# Reshaping a nanobody against an isoprenyl transferase

Our target was an isoprenyl transferase from Myxococcota: MNERTLPRHIAIILDGNGRWATSRGLPRTKGHESGVHKVRLAARACHERKIPVLTVYAFSAANWSRPAEEVDNLMRICREFAEDAHDELVSRGVRVVVVGDIDDEVPTATRKATERLIADTAGGTSMTLALALNYGGRRDMVNAMRAVAAQARAGLLLPEDIDPVSVRRFLSTSELPDADLVIRTGGEQRLSDFLPFEAAFAELFFTETLWPDFSEATLDDALAFYARRQRRFGRTDEQVGRTATTAEIGSI

Our starting binder was a nanobody: QVQLVESGGGVVQPGRSLRLSCAASGSIRSFLLSGWYRQAPGKQRELVASIVRNGRYSNYADSVKGRFTISRDNSKNTMYLQMNSLKPEDTAVYYCYALKVKSRSGDYSTLYEYWGQGTQVTVSS

Predicted structure:
Amino acid sequence: MNERTLPRHIAIILDGNGRWATSRGLPRTKGHESGVHKVRLAARACHERKIPVLTVYAFSAANWSRPAEEVDNLMRICREFAEDAHDELVSRGVRVVVVGDIDDEVPTATRKATERLIADTAGGTSMTLALALNYGGRRDMVNAMRAVAAQARAGLLLPEDIDPVSVRRFLSTSELPDADLVIRTGGEQRLSDFLPFEAAFAELFFTETLWPDFSEATLDDALAFYARRQRRFGRTDEQVGRTATTAEIGSI
Amino acid sequence: QVQLVESGGGVVQPGRSLRLSCAASGSIRSFLLSGWYRQAPGKQRELVASIVRNGRYSNYADSVKGRFTISRDNSKNTMYLQMNSLKPEDTAVYYCYALKVKSRSGDYSTLYEYWGQGTQVTVSS
Repeated sequence: MNERTLPRHIAIILDGNGRWATSRGLPRTKGHESGVHKVRLAARACHERKIPVLTVYAFSAANWSRPAEEVDNLMRICREFAEDAHDELVSRGVRVVVVGDIDDEVPTATRKATERLIADTAGGTSMTLALALNYGGRRDMVNAMRAVAAQARAGLLLPEDIDPVSVRRFLSTSELPDADLVIRTGGEQRLSDFLPFEAAFAELFFTETLWPDFSEATLDDALAFYARRQRRFGRTDEQVGRTATTAEIGSI
Repeated sequence: QVQLVESGGGVVQPGRSLRLSCAASGSIRSFLLSGWYRQAPGKQRELVASIVRNGRYSNYADSVKGRFTISRDNSKNTMYLQMNSLKPEDTAVYYCYALKVKSRSGDYSTLYEYWGQGTQVTVSS
């Protein structure tokens, strides 16, 4: 796979933890615990393949409607990830950022562990790992719209100067490039409010693999899918100075 | 609730510098927009500078462009206004301002505005 066919930003929707556990007669917590180890595997695999940005959908705003015990366990698991992955992420030069809102609804212990991880990895330059915690894409867009309106009211922005760039500055993802590849495990084929602005032009890879079964092979399948899509359309985007056969353009 | 406390104001001669600080009582990570307003005697409060959540984009009133610099430090929960080449027309009470998101169920958030108490900056010969 050459440099032109690698995505800059992979975003993953982590689905299937509950079904993985219950299909094995295990408590749902065991599925979430197994799944969190795969976040480290995914980050490591992306780092080794020199993927600059990985975003993982760690906790959606819609997840608050789950049973309180499950929510508490998910929050504990998020805290433990931030604590347990800390030294590896620091040593690999991975910069951790959060998207979403961890200030008010997220338990203090989870928020503080996440803040420490962010602070201690802030100097990382090899890769960015974005944790979508208490994240809702439509909510994030509404917040950005309100911030744009506040600037316009203050006279710092004219309505005719509003464009995708100016809106993007207020999204919680503003320091990330748009997603090039969205991966969803667990068999569903929808975005579930994940990065609706940022993934507008992303390739969408859906797999039946449940998140706790995620592997480097799963990632490589998604990357091969992405590469095929780029070769299929890359010729039409580069109309000068290329020597590509029609067979390469026509093959899938 | 978040409290904002300004410091660094004072009396200075024209051409000199001041650095204003705004310490928040809690995390500033959820501040979508932070800024500084000022109000001179007999005038309406005006926005001087603003900075977005990630710290990478700032806007300035025309009257201060090139002289003032806004920044934020999430690790210290503090916002700053560096004011260089001060002029008498910069004399005002300077207020720290933040627009904070608070998440709610149902895909929408409530926005809260927070203001500091103000710090006086006086530029006179």

Both chains are numbered sequentially, with no antibody scheme. Every structure and binding outcome here was predicted by computer, and none was measured.

The site included an acidic target loop, Asp101 to Glu105, and a helical stretch carrying Arg139, Asn143, Arg146 and Gln151, with Arg169, Phe170 and Ser174 nearby. All three of the nanobody's binding loops, CDR1 to CDR3, touched it. We compared each mutant with the best design so far, which we call the reference.

## 1. Ser105Gly

The Ser105Gly mutant was predicted to bind the target better. This CDR3 serine had no steady contact, whereas glycine made a backbone hydrogen bond to the target's Glu105, and the binder's Gly106 gained one to the target's Arg139. Glycine permits unusual backbone angles, which probably helped the loop settle. This became the reference.

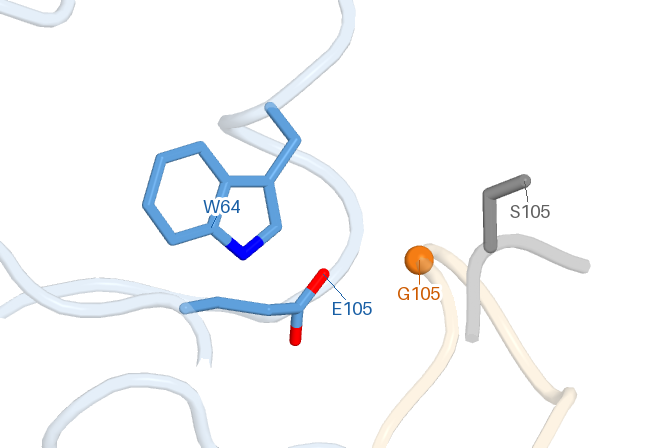
Ser105Gly beside target Trp64 and Glu105, with the old side chain gray, the new one orange and target residues blue. Here and below, any dashes link polar atoms that lie close in one sampled model; the description keeps to bonds found in a majority of the models.

## 2. Leu32Ile

With Leu32Ile, predicted binding held about level. In CDR1, isoleucine kept leucine's contacts with the target's Asn143 and Ala147 and also reached Phe170. The two equally sized hydrophobic side chains seemed interchangeable here, and the reference stayed.

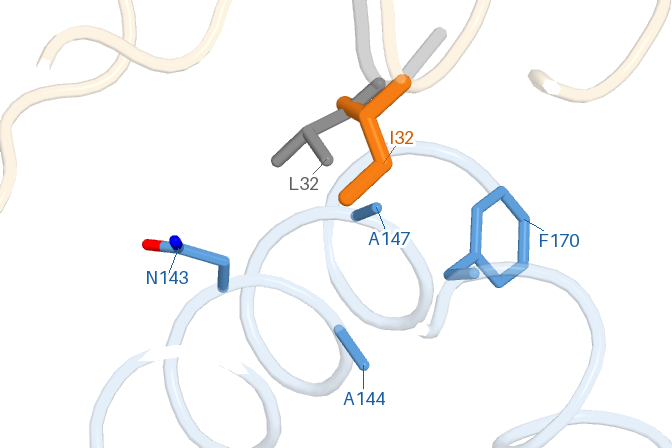
Leu32Ile among target Asn143, Ala147 and Phe170.

## 3. Leu32Phe + Tyr57Gln

Next came Leu32Phe + Tyr57Gln, and predicted affinity fell sharply. Leucine had rested against the target's Asn143 and Ala147, and the CDR2 tyrosine against Arg169. The mutant could not be placed reliably, so we had no new contacts to read. Crowding by phenylalanine or loss of the tyrosine ring could have been responsible. We kept neither substitution.

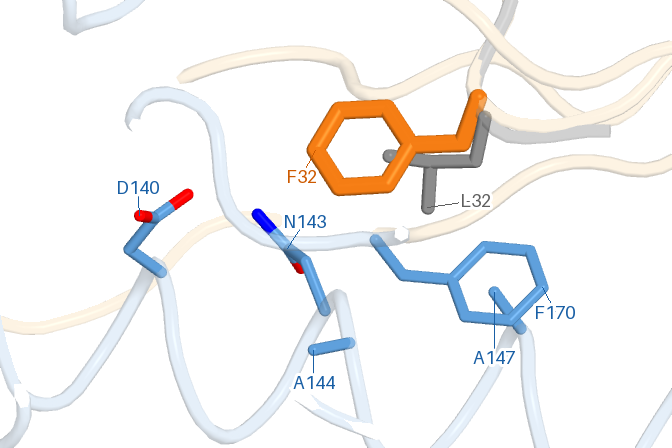
Leu32Phe near target Asn143, Ala147 and Phe170.

## 4. Ser50Thr + Ser109Trp

The Ser50Thr + Ser109Trp mutant was predicted to bind worse. In CDR2, threonine preserved serine's hydrogen bond to the target's Gln151. In CDR3, tryptophan still lay against the target's Arg139 but lost serine's hydrogen bonds to Asn143 and Arg146. That made tryptophan the likelier cause, though we had not tested it alone. Both were dropped.

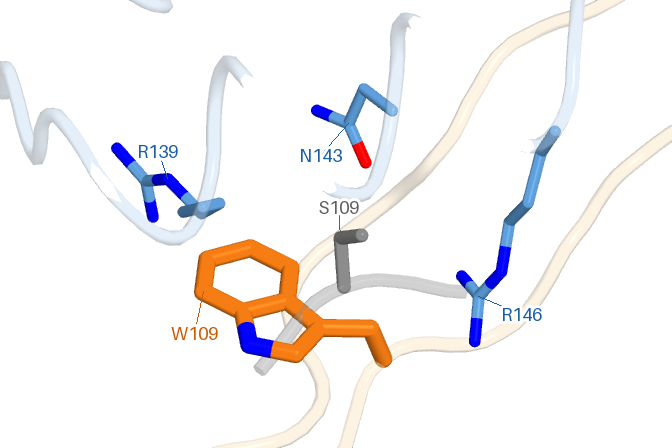
Ser109Trp facing target Arg139, Asn143 and Arg146.

## 5. Ser27Gln + Gly105Pro

For Ser27Gln + Gly105Pro, computed binding worsened. CDR1 position 27 only grazed the target with either residue. Proline touched the target's Trp64 and Glu105, but glycine's backbone hydrogen bond vanished, as did the one from the binder's Gly106 to the target's Arg139. Proline's ring may have restricted the loop where it needed freedom. We kept the reference.

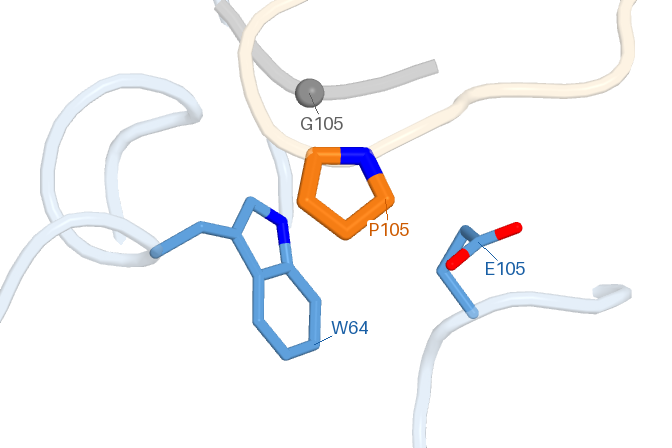
Gly105Pro next to target Trp64 and Glu105.

## 6. Leu111Ile

We then tried Leu111Ile, and predicted affinity was maintained. Both CDR3 side chains leaned on the target's Arg146, suggesting that this contact cared little about where the side chain branched. The reference was unchanged.

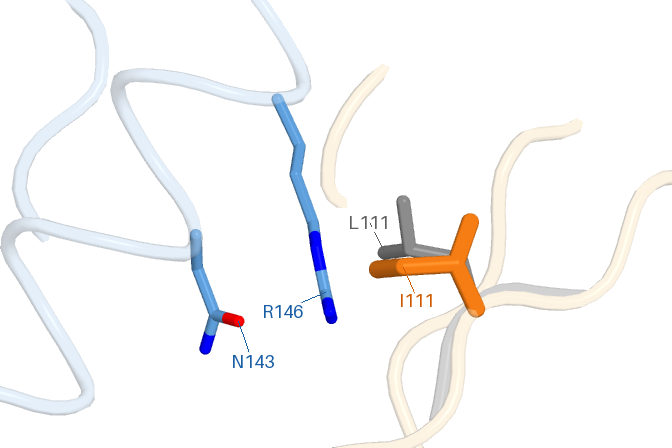
Leu111Ile by target Asn143 and Arg146.

## 7. Ser103Pro

The Ser103Pro mutant was expected to bind about as well. This CDR3 serine had hydrogen-bonded to the target's Asp101 and Arg139. Proline instead nestled against both, along with Asp104 and Glu105, while binder residues 105 and 106 lost their backbone bonds. Added packing apparently offset the lost polar contacts, and we retained serine.

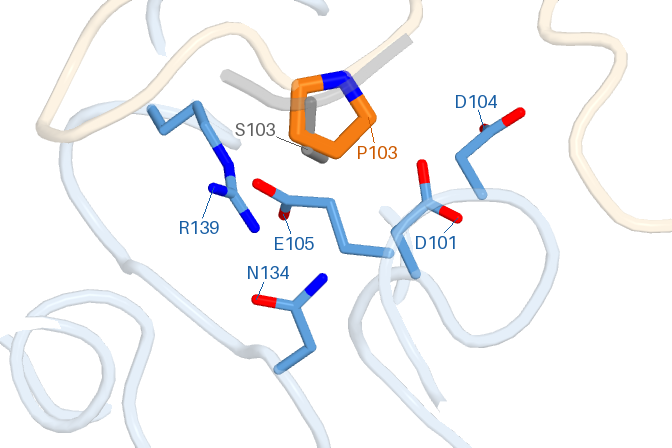
Ser103Pro amid target Asp101, Asp104, Glu105 and Arg139.

## 8. Gly106Pro

With Gly106Pro, predicted binding improved. Glycine's backbone bond to the target's Arg139 gave way to proline packing against Ala61. Along CDR3, Lys102 gained a salt bridge to the target's Glu105 and Ser103 a backbone bond to the target's Asn134, although some other contacts disappeared. Proline may have stiffened the loop in a useful shape. We carried it forward.

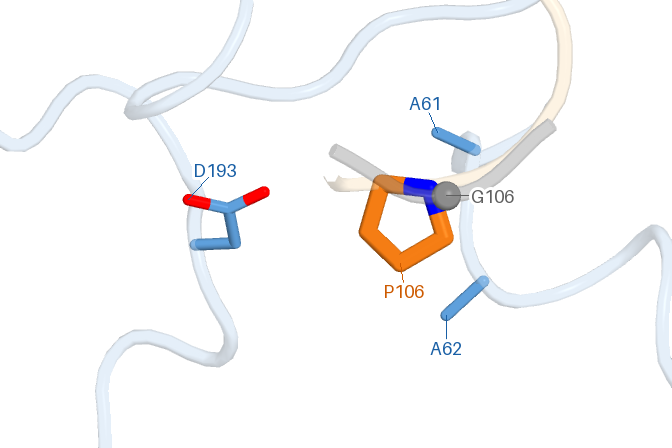
Gly106Pro near target Ala61 and Ala62.

## 9. Asp107Tyr + Tyr108Asp

Next was Asp107Tyr + Tyr108Asp, and computed affinity worsened. Neither CDR3 position had been firmly engaged, and the new residues merely brushed the target's arginines at 138, 139 and 146. The salt bridge from binder Lys102 to target Glu105 disappeared, as did some CDR1 and framework packing. The swap may have disturbed the wider fit, and we discarded it.

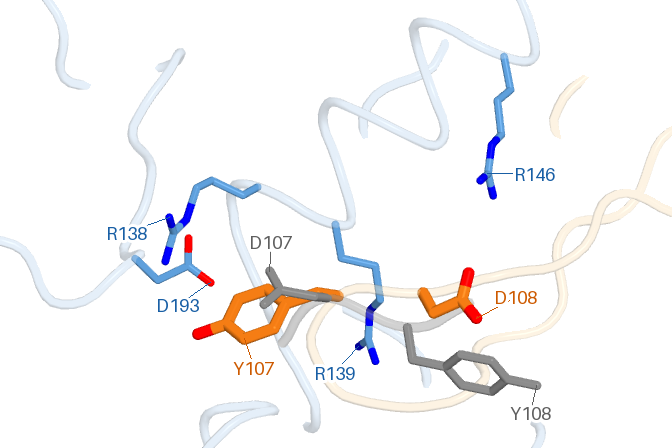
Asp107Tyr + Tyr108Asp near target Arg138, Arg139 and Arg146.

## 10. Tyr108Asp + Leu111Ala

The Tyr108Asp + Leu111Ala mutant was predicted to bind better. Aspartate, like tyrosine, hardly reached the target's Arg139, and alanine kept leucine's contact with Arg146. The gains lay elsewhere in CDR3: Leu99 met the target's Arg146 and Ala147, and Arg104 made a backbone bond to the target's Trp64.

Smaller side chains perhaps let the loop sit closer, and a negative charge may have suited the nearby arginines. We could not divide the credit, but Asp108 was evidently tolerable, which cast suspicion on Asp107Tyr in the previous mutant. Both substitutions entered the reference.

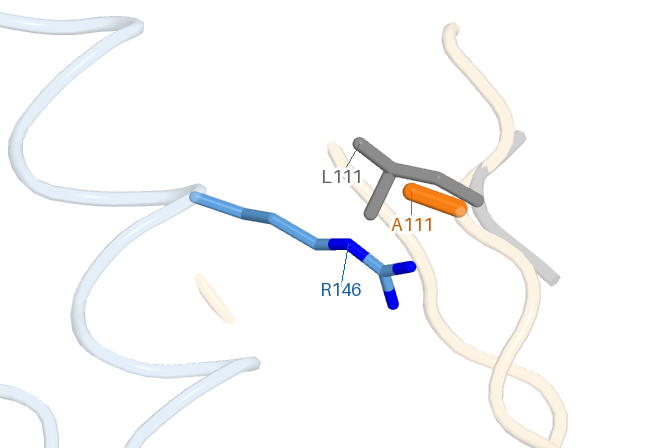
Leu111Ala against target Arg146.

## 11. Leu32Ile + Arg56Ser

For Leu32Ile + Arg56Ser, modelled binding improved. Isoleucine touched the target's Asn143, just as leucine had. In CDR2, an arginine that only skimmed the target's Glu175 became a serine hydrogen-bonded to Ser174, and the binder's Asn59 gained a bond to the backbone of the target's Leu156. Since Leu32Ile alone had been neutral in an earlier background, the short, polar serine was the more plausible contributor. We kept both.

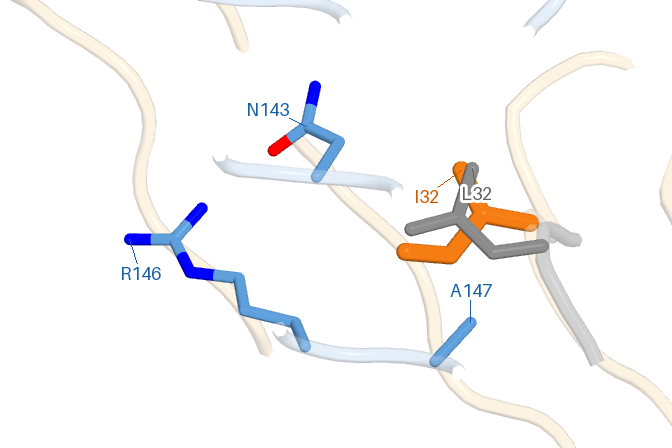
Leu32Ile beside target Asn143, Arg146 and Ala147.

## 12. Ser56Tyr + Asn59Tyr

We tried Ser56Tyr + Asn59Tyr, and predicted affinity stayed about the same. These CDR2 positions gave up hydrogen bonds to the target's Ser174, Gln151 and Leu156. In exchange, Tyr56 lay against the target's Glu175, and Tyr59 against Gln151 and Phe170. Aromatic packing seemed to compensate, amid other shifting contacts, and the reference stood.

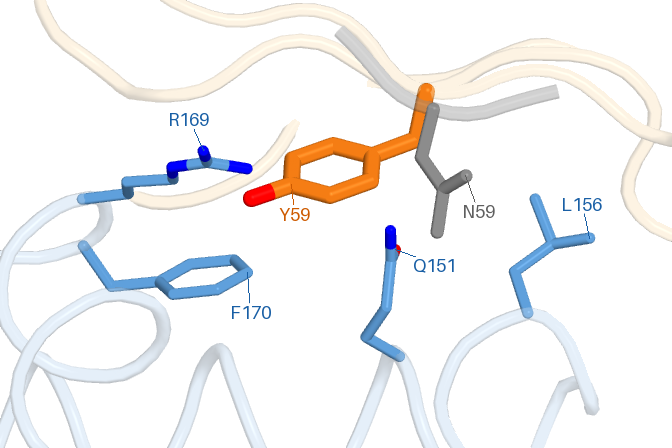
Asn59Tyr among target Gln151, Leu156 and Phe170.

## 13. Tyr57Arg + Gly105Ala

The Tyr57Arg + Gly105Ala mutant was predicted to bind far worse. Tyrosine had covered the target's Arg169 and Phe170, and glycine's backbone had by now bonded to Arg139. No trustworthy arrangement emerged for the mutant. Arginine may have been repelled by the target's Arg169, and alanine may have strained CDR3. Both mutants lacking Tyr57 had fared very badly, though each carried a second substitution. We rejected the pair.

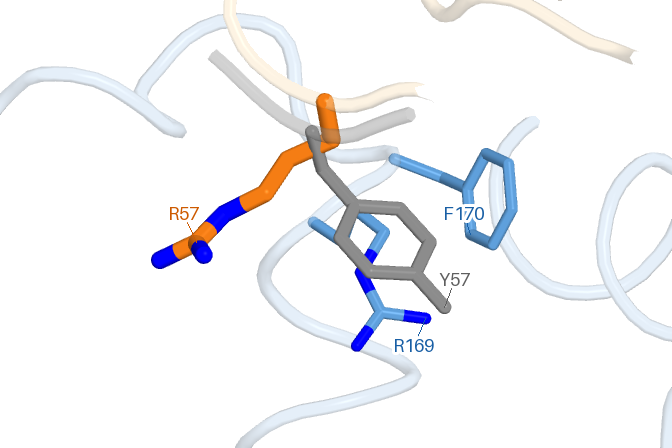
Tyr57Arg opposite target Arg169 and Phe170.

## 14. Gly105Met

With Gly105Met, predicted binding worsened. Methionine made only glancing contact with the target's Trp64 and Arg139, and glycine's backbone bond to Arg139 was lost. The binder's Ser103 and Arg104 each lost a backbone bond too. This single substitution supported the inference that a side chain here disrupted the loop's fit, so glycine stayed.

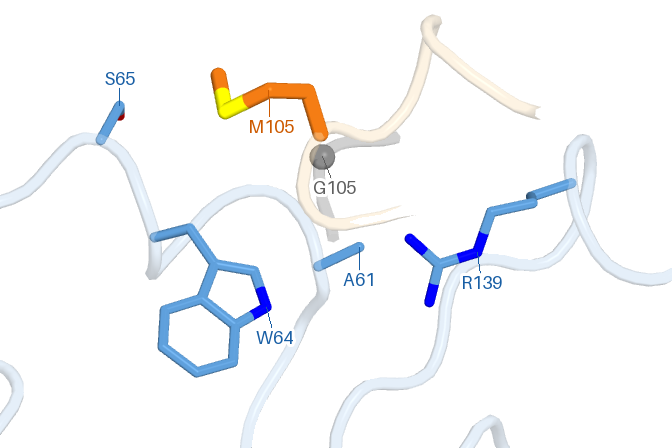
Gly105Met near target Trp64 and Arg139.

## What the predictions favored

The best design was mutant 11, predicted to bind far better than the start, with a confidently modelled interface. It carried Leu32Ile + Arg56Ser + Ser105Gly + Gly106Pro + Tyr108Asp + Leu111Ala.

Its sequence was: QVQLVESGGGVVQPGRSLRLSCAASGSIRSFILSGWYRQAPGKQRELVASIVRNGSYSNYADSVKGRFTISRDNSKNTMYLQMNSLKPEDTAVYYCYALKVKSRGPDDSTAYEYWGQGTQVTVSS

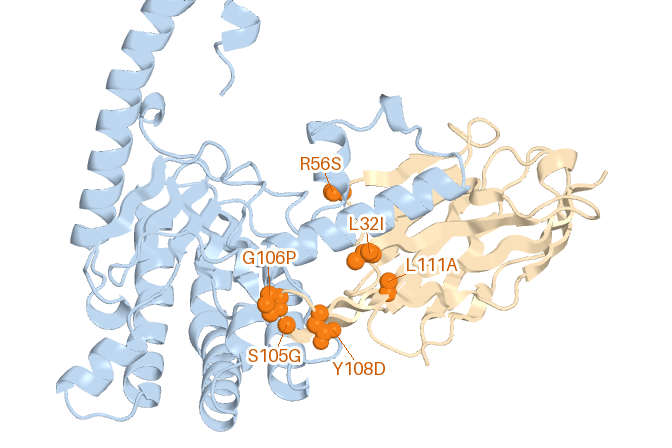
The final complex, with the target pale blue, the binder pale orange and side chains that differ from the start as orange spheres.

Above all, the predictions favored a close-fitting CDR3: glycine at 105 for backbone bonding, proline at 106 against the target's Ala61 and Ala62, and a small polar serine at 109 bonding to the target's Asn143 and Arg146. Aspartate at 108 and alanine at 111 worked as a pair.

Elsewhere, they favored leucine or isoleucine at binder position 32, the tyrosine ring at 57, and hydrogen-bonding residues at 56 and 59, although two tyrosines there did about as well. Three binder salt bridges, never tested by substitution, appeared in both the starting and final models: Arg29, Lys100 and Glu113 paired with the target's Glu115, Asp104 and Arg153, respectively.

The clearest thing to avoid was a side chain at binder position 105. More tentatively, because these changes came in pairs, the predictions argued against large aromatics at 32, 107 or 109, and against giving up Tyr57.